The target was the Tol-pal system-associated acyl-CoA thioesterase of Gammaproteobacteria.

Target sequence: MCKEFSFNWPVRVYYEDTDAGGVVYYANYLKFYERARTEALRAAGFSQETLRNEENTIFVVSNINVSYRRPARLDDKLIVSLNIIKMARSYLIFQQQITCDDLLLSTAEVKVACVNADTMKPCQIPAQMQEKLTSLTV

Starting nanobody (numbered sequentially, like the target): EVQLVESGGGLVQPGGSLTLSCAASGFTVGELIMAWYRQAPGKKRELVAYIEPNGSTGYMKSVKGRFTISRDNAKNSVYLQMNSLRAEDTAVYYCAAIDLDTEESYWGQGTLVTVSS

In silico complex, binder last:
Amino acid sequence: MCKEFSFNWPVRVYYEDTDAGGVVYYANYLKFYERARTEALRAAGFSQETLRNEENTIFVVSNINVSYRRPARLDDKLIVSLNIIKMARSYLIFQQQITCDDLLLSTAEVKVACVNADTMKPCQIPAQMQEKLTSLTV
Amino acid sequence: EVQLVESGGGLVQPGGSLTLSCAASGFTVGELIMAWYRQAPGKKRELVAYIEPNGSTGYMKSVKGRFTISRDNAKNSVYLQMNSLRAEDTAVYYCAAIDLDTEESYWGQGTLVTVSS
Repeated sequence: MCKEFSFNWPVRVYYEDTDAGGVVYYANYLKFYERARTEALRAAGFSQETLRNEENTIFVVSNINVSYRRPARLDDKLIVSLNIIKMARSYLIFQQQITCDDLLLSTAEVKVACVNADTMKPCQIPAQMQEKLTSLTV
Repeated sequence: EVQLVESGGGLVQPGGSLTLSCAASGFTVGELIMAWYRQAPGKKRELVAYIEPNGSTGYMKSVKGRFTISRDNAKNSVYLQMNSLRAEDTAVYYCAAIDLDTEESYWGQGTLVTVSS
């Protein structure tokens, strides 16, 4: 059964992303995943700066689980995808993947906590944000 | 017992640099969110920078590009490299550790940074 993703972000692999053999460092997969999440929030009208200034909140990754199936290589055009698979009061769980030419390279499950910036304690995801993020929720 | 001990504060001229250190005991720094806060006289304590267990970092706008948070798991320590210091960076700087699963937070005693001619 084909899994459709609510948000997709293109990434070209540059020389700076790779080792001497043209293979993407595992740590850079995390950056690609984060970039997609950041752009999905921005497309919904939210940024970390705005949330900090207007809602006194920030989003932090509390857990990430990544599976590496095939290497990404220099000059690959990647698609980094996401869905929100759980929206709780104070956290989100993202399901993400990275593909190249429809070939699956990596998957990730990412828990992102909504926290108060002054205390770093969990707090409720702003109601306006919950409403706008429904389009990414499956 | 969890303890956080800051060091490295002091008097520095505008444009100068300082490195703050935070030595942790009672937990492994790579397992929690580690953060630097500061409190200037008469102001609220504010988040300066943080580092997630996965190594991702965040900064307040006024310090981005000048300050760098880092972590050394072997020494169980967190650092704040402060460059291009300005008078408005004068504050007591606090190291904090935040466990989102237990909702506990731990704080150091603070170290004073004074930026003055």

Every structure and every effect on binding described here was predicted by computation, not measured.

The first mutant carried I98L in CDR3, a change predicted to help binding. The binder's isoleucine had rested against target M120, whereas leucine also reached V115 and P122. The two side chains are equal in size, but leucine branches farther from the backbone, which probably suited the shape of this nonpolar patch. Binder I33, A35 and S105 also closed around target M120, while binder Y50 lost its contact with that methionine and binder L100 left target V115. The mutant became the reference, the best design so far and the one on which further changes were made.

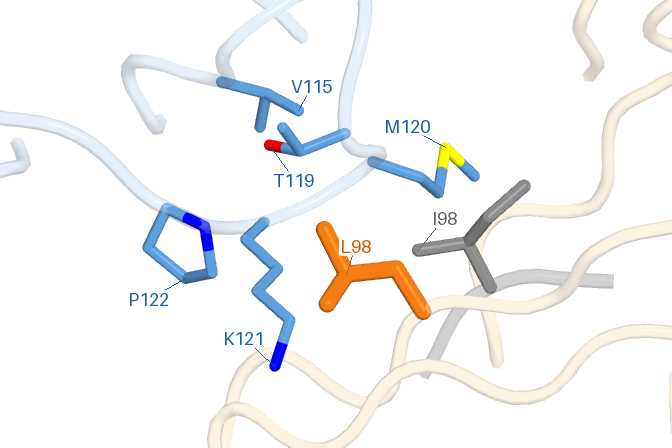
Binder change I98L is shown with the old side chain in gray, the new one in orange, and target V115, T119, M120, K121 and P122 in blue. These views use one predicted model apiece and draw its polar contacts as dashes; the text counts only contacts that most of the models share.

Predicted binding strength for the E103I mutant, altered in CDR3, was lower than for the reference. Isoleucine lay against target P122 just as glutamate had, so the more hydrophobic side chain found no new partner. Elsewhere, the salt bridge between binder framework K61 and target E49 disappeared. That loss may have contributed, although the local contacts did not explain it. Glutamate was retained.

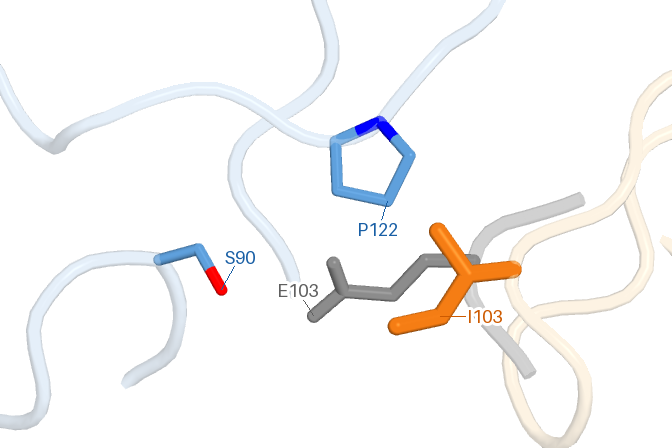
Binder change E103I is shown beside target S90 and P122.

Relative to the reference, L98W made the nanobody a far poorer predicted binder. Leucine had fitted against target V115, M120 and P122, but with tryptophan the complex could not be modelled reliably. The large, rigid indole probably needed more room than this patch offered, though there were no dependable new contacts to confirm it. Leucine stayed.

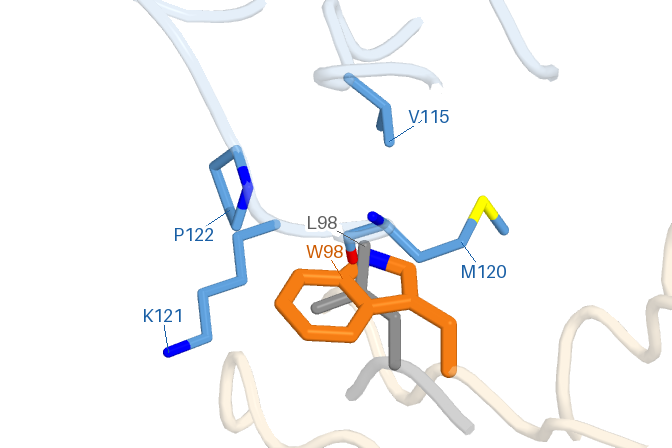
Binder change L98W is shown with target V115, M120, K121 and P122.

With A97Y and L100Y together in CDR3, the nanobody ranked below the reference in predicted binding. Binder Y100 kept leucine's contacts with target S62 and A113, added V115 and P122, and formed a hydrogen bond to the backbone of target M120. Binder Y97 found no lasting partner, where alanine had grazed that methionine. The whole nanobody shifted: its I33 and A35 left target M120, its L47 moved onto it, and its Y37 exchanged a hydrogen bond to the backbone of target A117 for one to T119. This rearrangement may have cost more than the local gains repaid, but neither tyrosine could be blamed separately. Both were dropped.

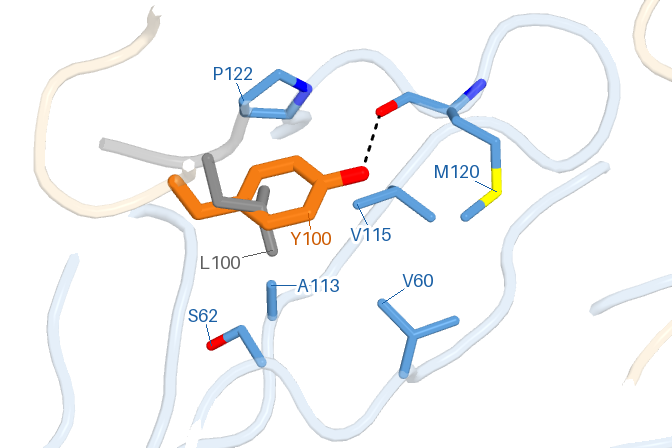
Binder change L100Y is shown among target V60, S62, A113, V115, M120 and P122.

When E52F in CDR2 and A97V in CDR3 were put into the binder, predicted affinity fell sharply. Binder E52 had lain along target V60 and V61 and hydrogen-bonded to the V61 backbone, while binder A97 had only brushed target M120. The mutant yielded no trustworthy arrangement on the target. A phenyl ring cannot replace a carboxylate as a hydrogen-bond partner for a strand, which offered a plausible explanation, although the added bulk of valine could also have mattered. The reference was unchanged.

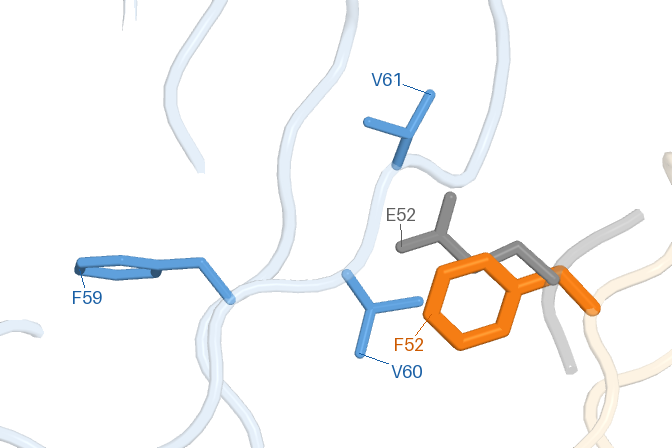
Binder change E52F is shown next to target F59, V60 and V61.

For this binder, the CDR2 pair P53V and N54A was computed to be about neutral for binding. Binder position 53 skimmed target V61 and S62 as either proline or valine. Position 54 also remained marginal, with asparagine close to target V61 and I64 and alanine close to L30 and I64. Binder L98 lost contact with target P122 without an evident net penalty. Such lightly engaged loop residues apparently had room to vary, and the pair was not carried forward.

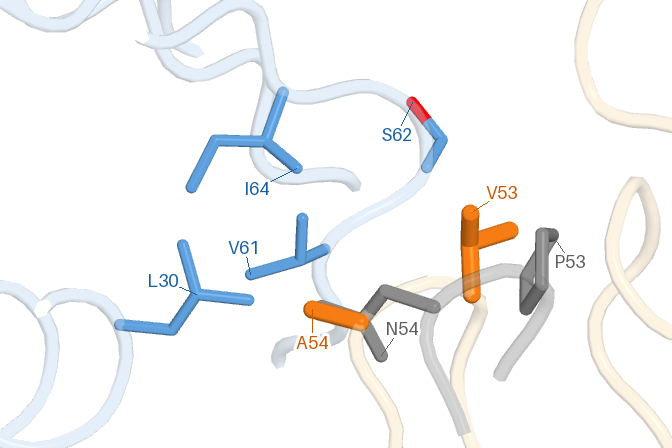
Binder changes P53V and N54A are shown with target L30, V61, S62 and I64.

Modelled binding strength for the mutant combining E52Y with the CDR3 change S105I was far below that of the reference. In the reference, binder E52 had bonded to the backbone of target V61, and the small S105 had sat against target M120. No reliable placement emerged for the mutant. An aromatic ring at position 52 had again accompanied a severe loss, suggesting a poor match to the target strand, but isoleucine might equally have crowded the methionine. Neither change was kept.

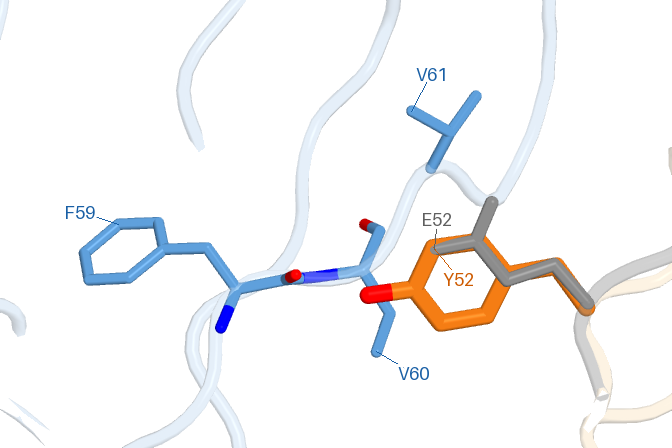
Binder change E52Y is shown near target F59, V60 and V61, with the mutant superimposed on the reference pose.

Compared with the reference, L98D with S105F gave a much weaker predicted binder. Both original residues had touched target M120, and leucine had also covered V115 and P122. The new complex was too uncertain for its contacts to be read. Aspartate would pay heavily to shed water against so nonpolar a surface, and phenylalanine would need much more space than serine. Either could have accounted for the result, and both were discarded.

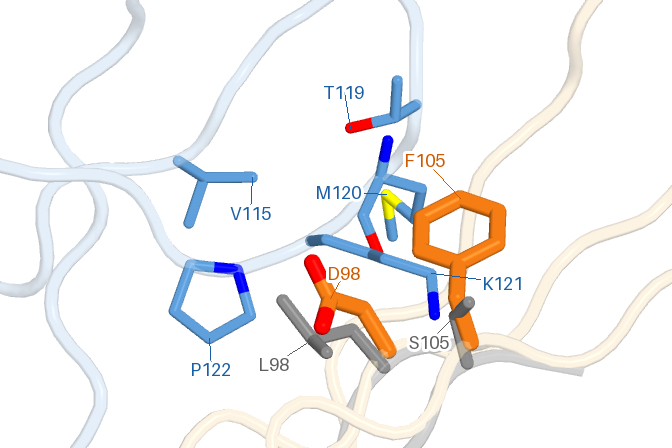
Binder changes L98D and S105F are overlaid on the reference pose, with target V115, T119, M120, K121 and P122.

With N54D, the nanobody was expected to rank below the reference as a binder. Asparagine had made glancing contact with target V61 and I64, and aspartate made similarly faint contact with L30 and V61. Binder L98 lost target P122, but the same had happened in the neutral P53V and N54A mutant. The contacts therefore explained little. A negative charge beside these hydrophobic target residues was one possible cost. Asparagine remained.

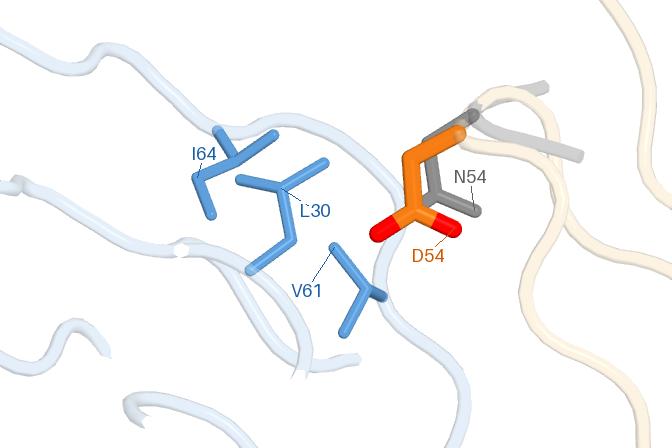
Binder change N54D is shown beside target L30, V61 and I64.

When L100F was introduced into CDR3, computed affinity for the target rose. Leucine had touched target S62 and A113. Phenylalanine preserved those contacts and extended to target S90, Y91, K111 and P122. Its broad, flat ring probably covered the surface around the small serine and alanine more fully, without bringing a polar group that needed a partner. This mutant, now carrying I98L and L100F, became the reference.

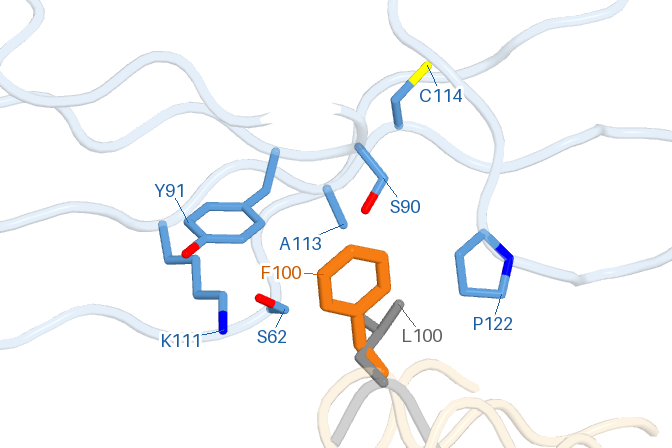
Binder change L100F is shown with target S62, S90, Y91, K111, A113, C114 and P122.

In this binder, I33L in CDR1 together with E52D in CDR2 was predicted to aid binding. Binder L33 kept isoleucine's contacts with target V60 and M120 and added V115. Binder D52, though shorter than glutamate, preserved both the packing on target V60 and V61 and the hydrogen bond to the V61 backbone. Elsewhere, binder L47 met target A117, and binder N54 settled against target V61. Binder F100 moved onto target V60 and away from S90, Y91 and K111, so those outlying contacts seemed dispensable. A closer fit along the target strands was a reasonable inference, though the contributions of the two changes could not be separated. Both entered the reference.

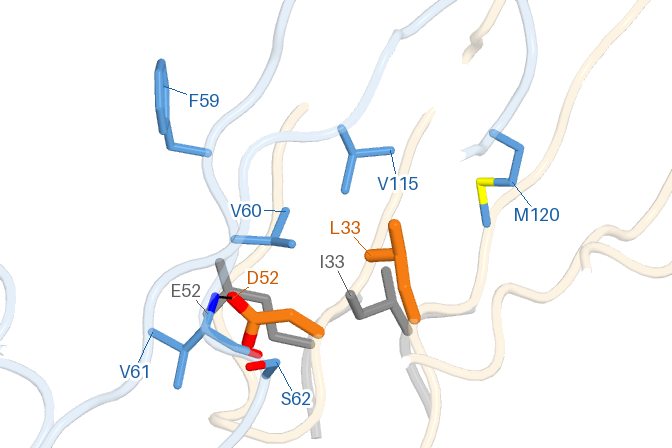
Binder changes I33L and E52D are shown with target F59, V60, V61, S62, V115 and M120.

Predicted binding strength for L98I, which restored the starting residue, was far lower than for the reference. Leucine had by then spanned target V115, M120, K121 and P122, whereas isoleucine scarcely reached M120. The nanobody shifted, separating its L33 from target V115 and its A35 from target M120, while its L47 and Y50 moved onto the methionine. The hydrogen bond from binder Y37 passed from the backbone of target A117 to that of T119, as it had in the double tyrosine mutant. The location of a single methyl branch thus appeared to govern the seating of the wider interface. Leucine was retained.

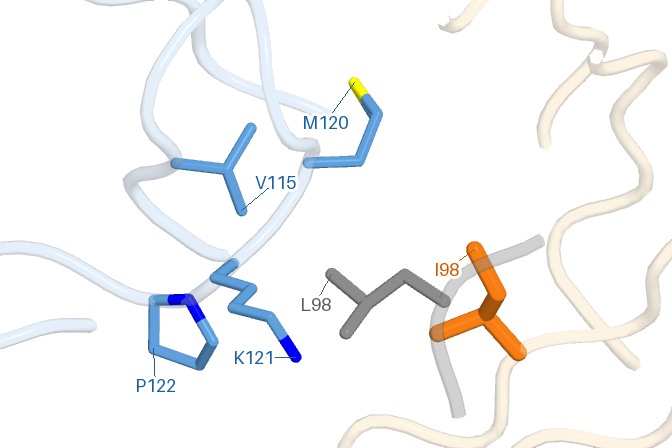
Binder change L98I is shown against target V115, M120, K121 and P122.

Relative to the reference, the CDR3 changes A96H and E103W made the nanobody a poorer binder in the prediction. Histidine pressed against target M120, which alanine had only grazed, and tryptophan spread from target P122 to A113, V115 and K121. Meanwhile, binder L33, A35 and P53 lost their respective contacts with target V115, M120 and S62. The larger side chains may have gained surface by displacing neighbors that fitted better. Their individual effects were unresolved, and neither was adopted.

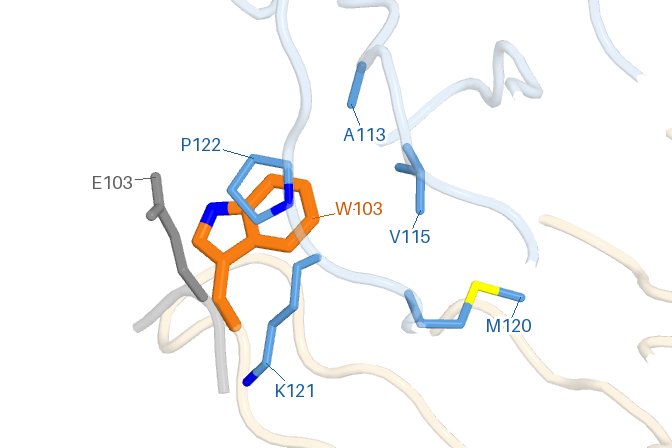
Binder change E103W is shown with target A113, V115, M120, K121 and P122.

With P53V alone, the nanobody ranked about alongside the reference in modelled binding. Valine rested on target S62 as proline had, and it added a hydrogen bond between its own backbone and that of target V61. Binder F100 also gained contact with target V115. Replacing proline frees a backbone amide but makes a loop less rigid, and these effects may have cancelled. Proline stayed in the reference.

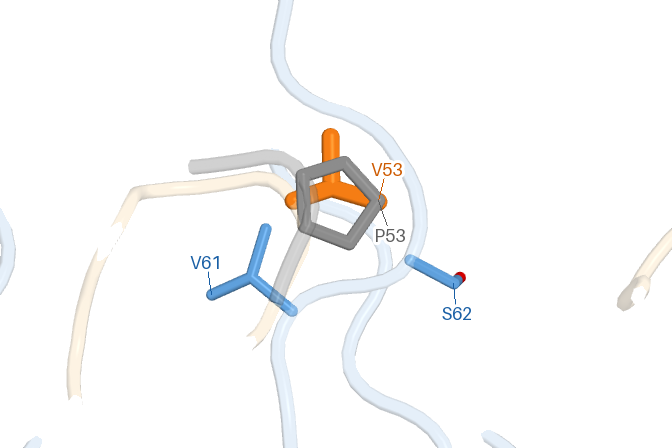
Binder change P53V is shown next to target V61 and S62.

When F100H was put into the binder, predicted affinity fell. Phenylalanine had covered target V60, S62 and A113. Histidine kept S62 and A113, lost V60, and reached S90, Y91 and P122, while binder D101 formed a salt bridge with target K111. The smaller, more polar ring probably matched this surface less well, and the new ion pair evidently did not make up the difference. Phenylalanine was kept.

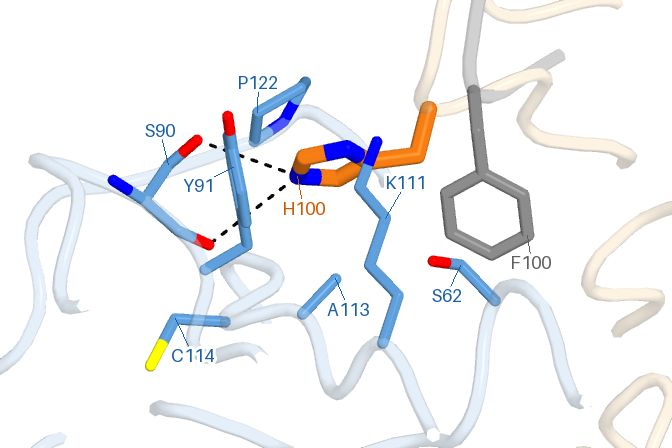
Binder change F100H is shown among target S62, S90, Y91, K111, A113, C114 and P122.

For this binder, L32G in CDR1 combined with N54A in CDR2 was predicted to help binding. Binder position 32 had no persistent contact with the target as either leucine or glycine, and alanine at 54 lay against target V61 as asparagine had. The contacts did not account for the gain. Glycine might have eased the conformation of CDR1, or alanine might have suited its nonpolar surroundings, but neither change was tested alone. Both were carried forward.

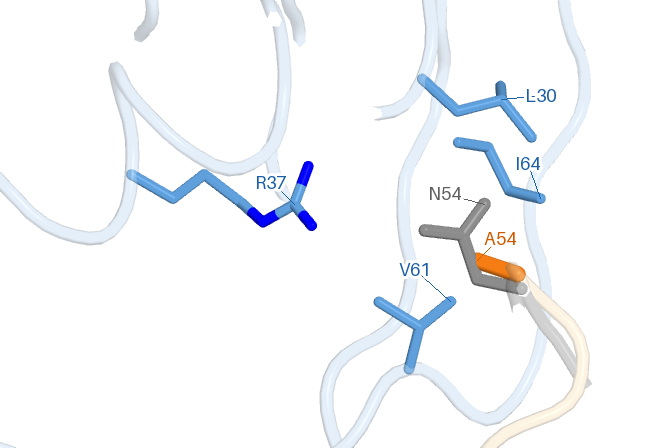
Binder change N54A is shown with target L30, R37, V61 and I64.

That mutant was the best of the series and ranked far above the starting nanobody in predicted binding. It carried L32G, I33L, E52D, N54A, I98L and L100F, and its interface was modelled with confidence.

Final sequence: EVQLVESGGGLVQPGGSLTLSCAASGFTVGEGLMAWYRQAPGKKRELVAYIDPAGSTGYMKSVKGRFTISRDNAKNSVYLQMNSLRAEDTAVYYCAALDFDTEESYWGQGTLVTVSS

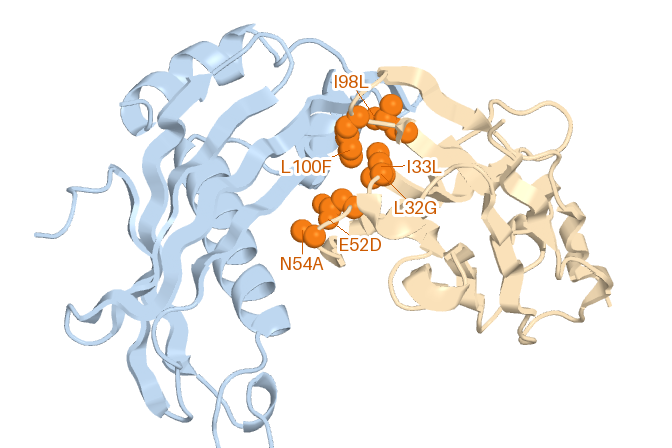
The whole final complex is shown with the target in pale blue, the binder in pale orange, and the side chains that differ from the start as orange spheres.

The predictions favored a binder that fitted closely around target M120 and covered the neighboring nonpolar surface of V60, A113, V115 and P122. The clearest preference was for leucine at binder position 98, where both isoleucine and tryptophan fared much worse. Position 100 did best with the nonpolar ring of phenylalanine, ahead of leucine and histidine. In the best design, binder L33 bridged target V60, V115 and M120, while the small A35, A96 and S105 and the framework aromatics Y37 and W107 completed the binder's enclosure of the methionine.

Around this core, the favored design kept hydrogen bonds to the target backbone, from binder Y37 to A117 and from an acidic residue at binder position 52 to V61. Aspartate was preferred there when paired with L33. Binder L47 and Y50 packed against target I58, and binder K44 formed a salt bridge with target D118. Binder position 53 accepted proline or valine, and small residues at 32 and 54 were favored as a pair.

The predictions disfavored aspartate at binder position 54 and isoleucine in place of E103. They also disfavored combinations that placed an aromatic ring at 52, a charge at 98, or extra bulk at 96, 97, 103 or 105, although those changes were never isolated. Overall, they favored side chains shaped to the nonpolar patch over those that merely touched more of the target.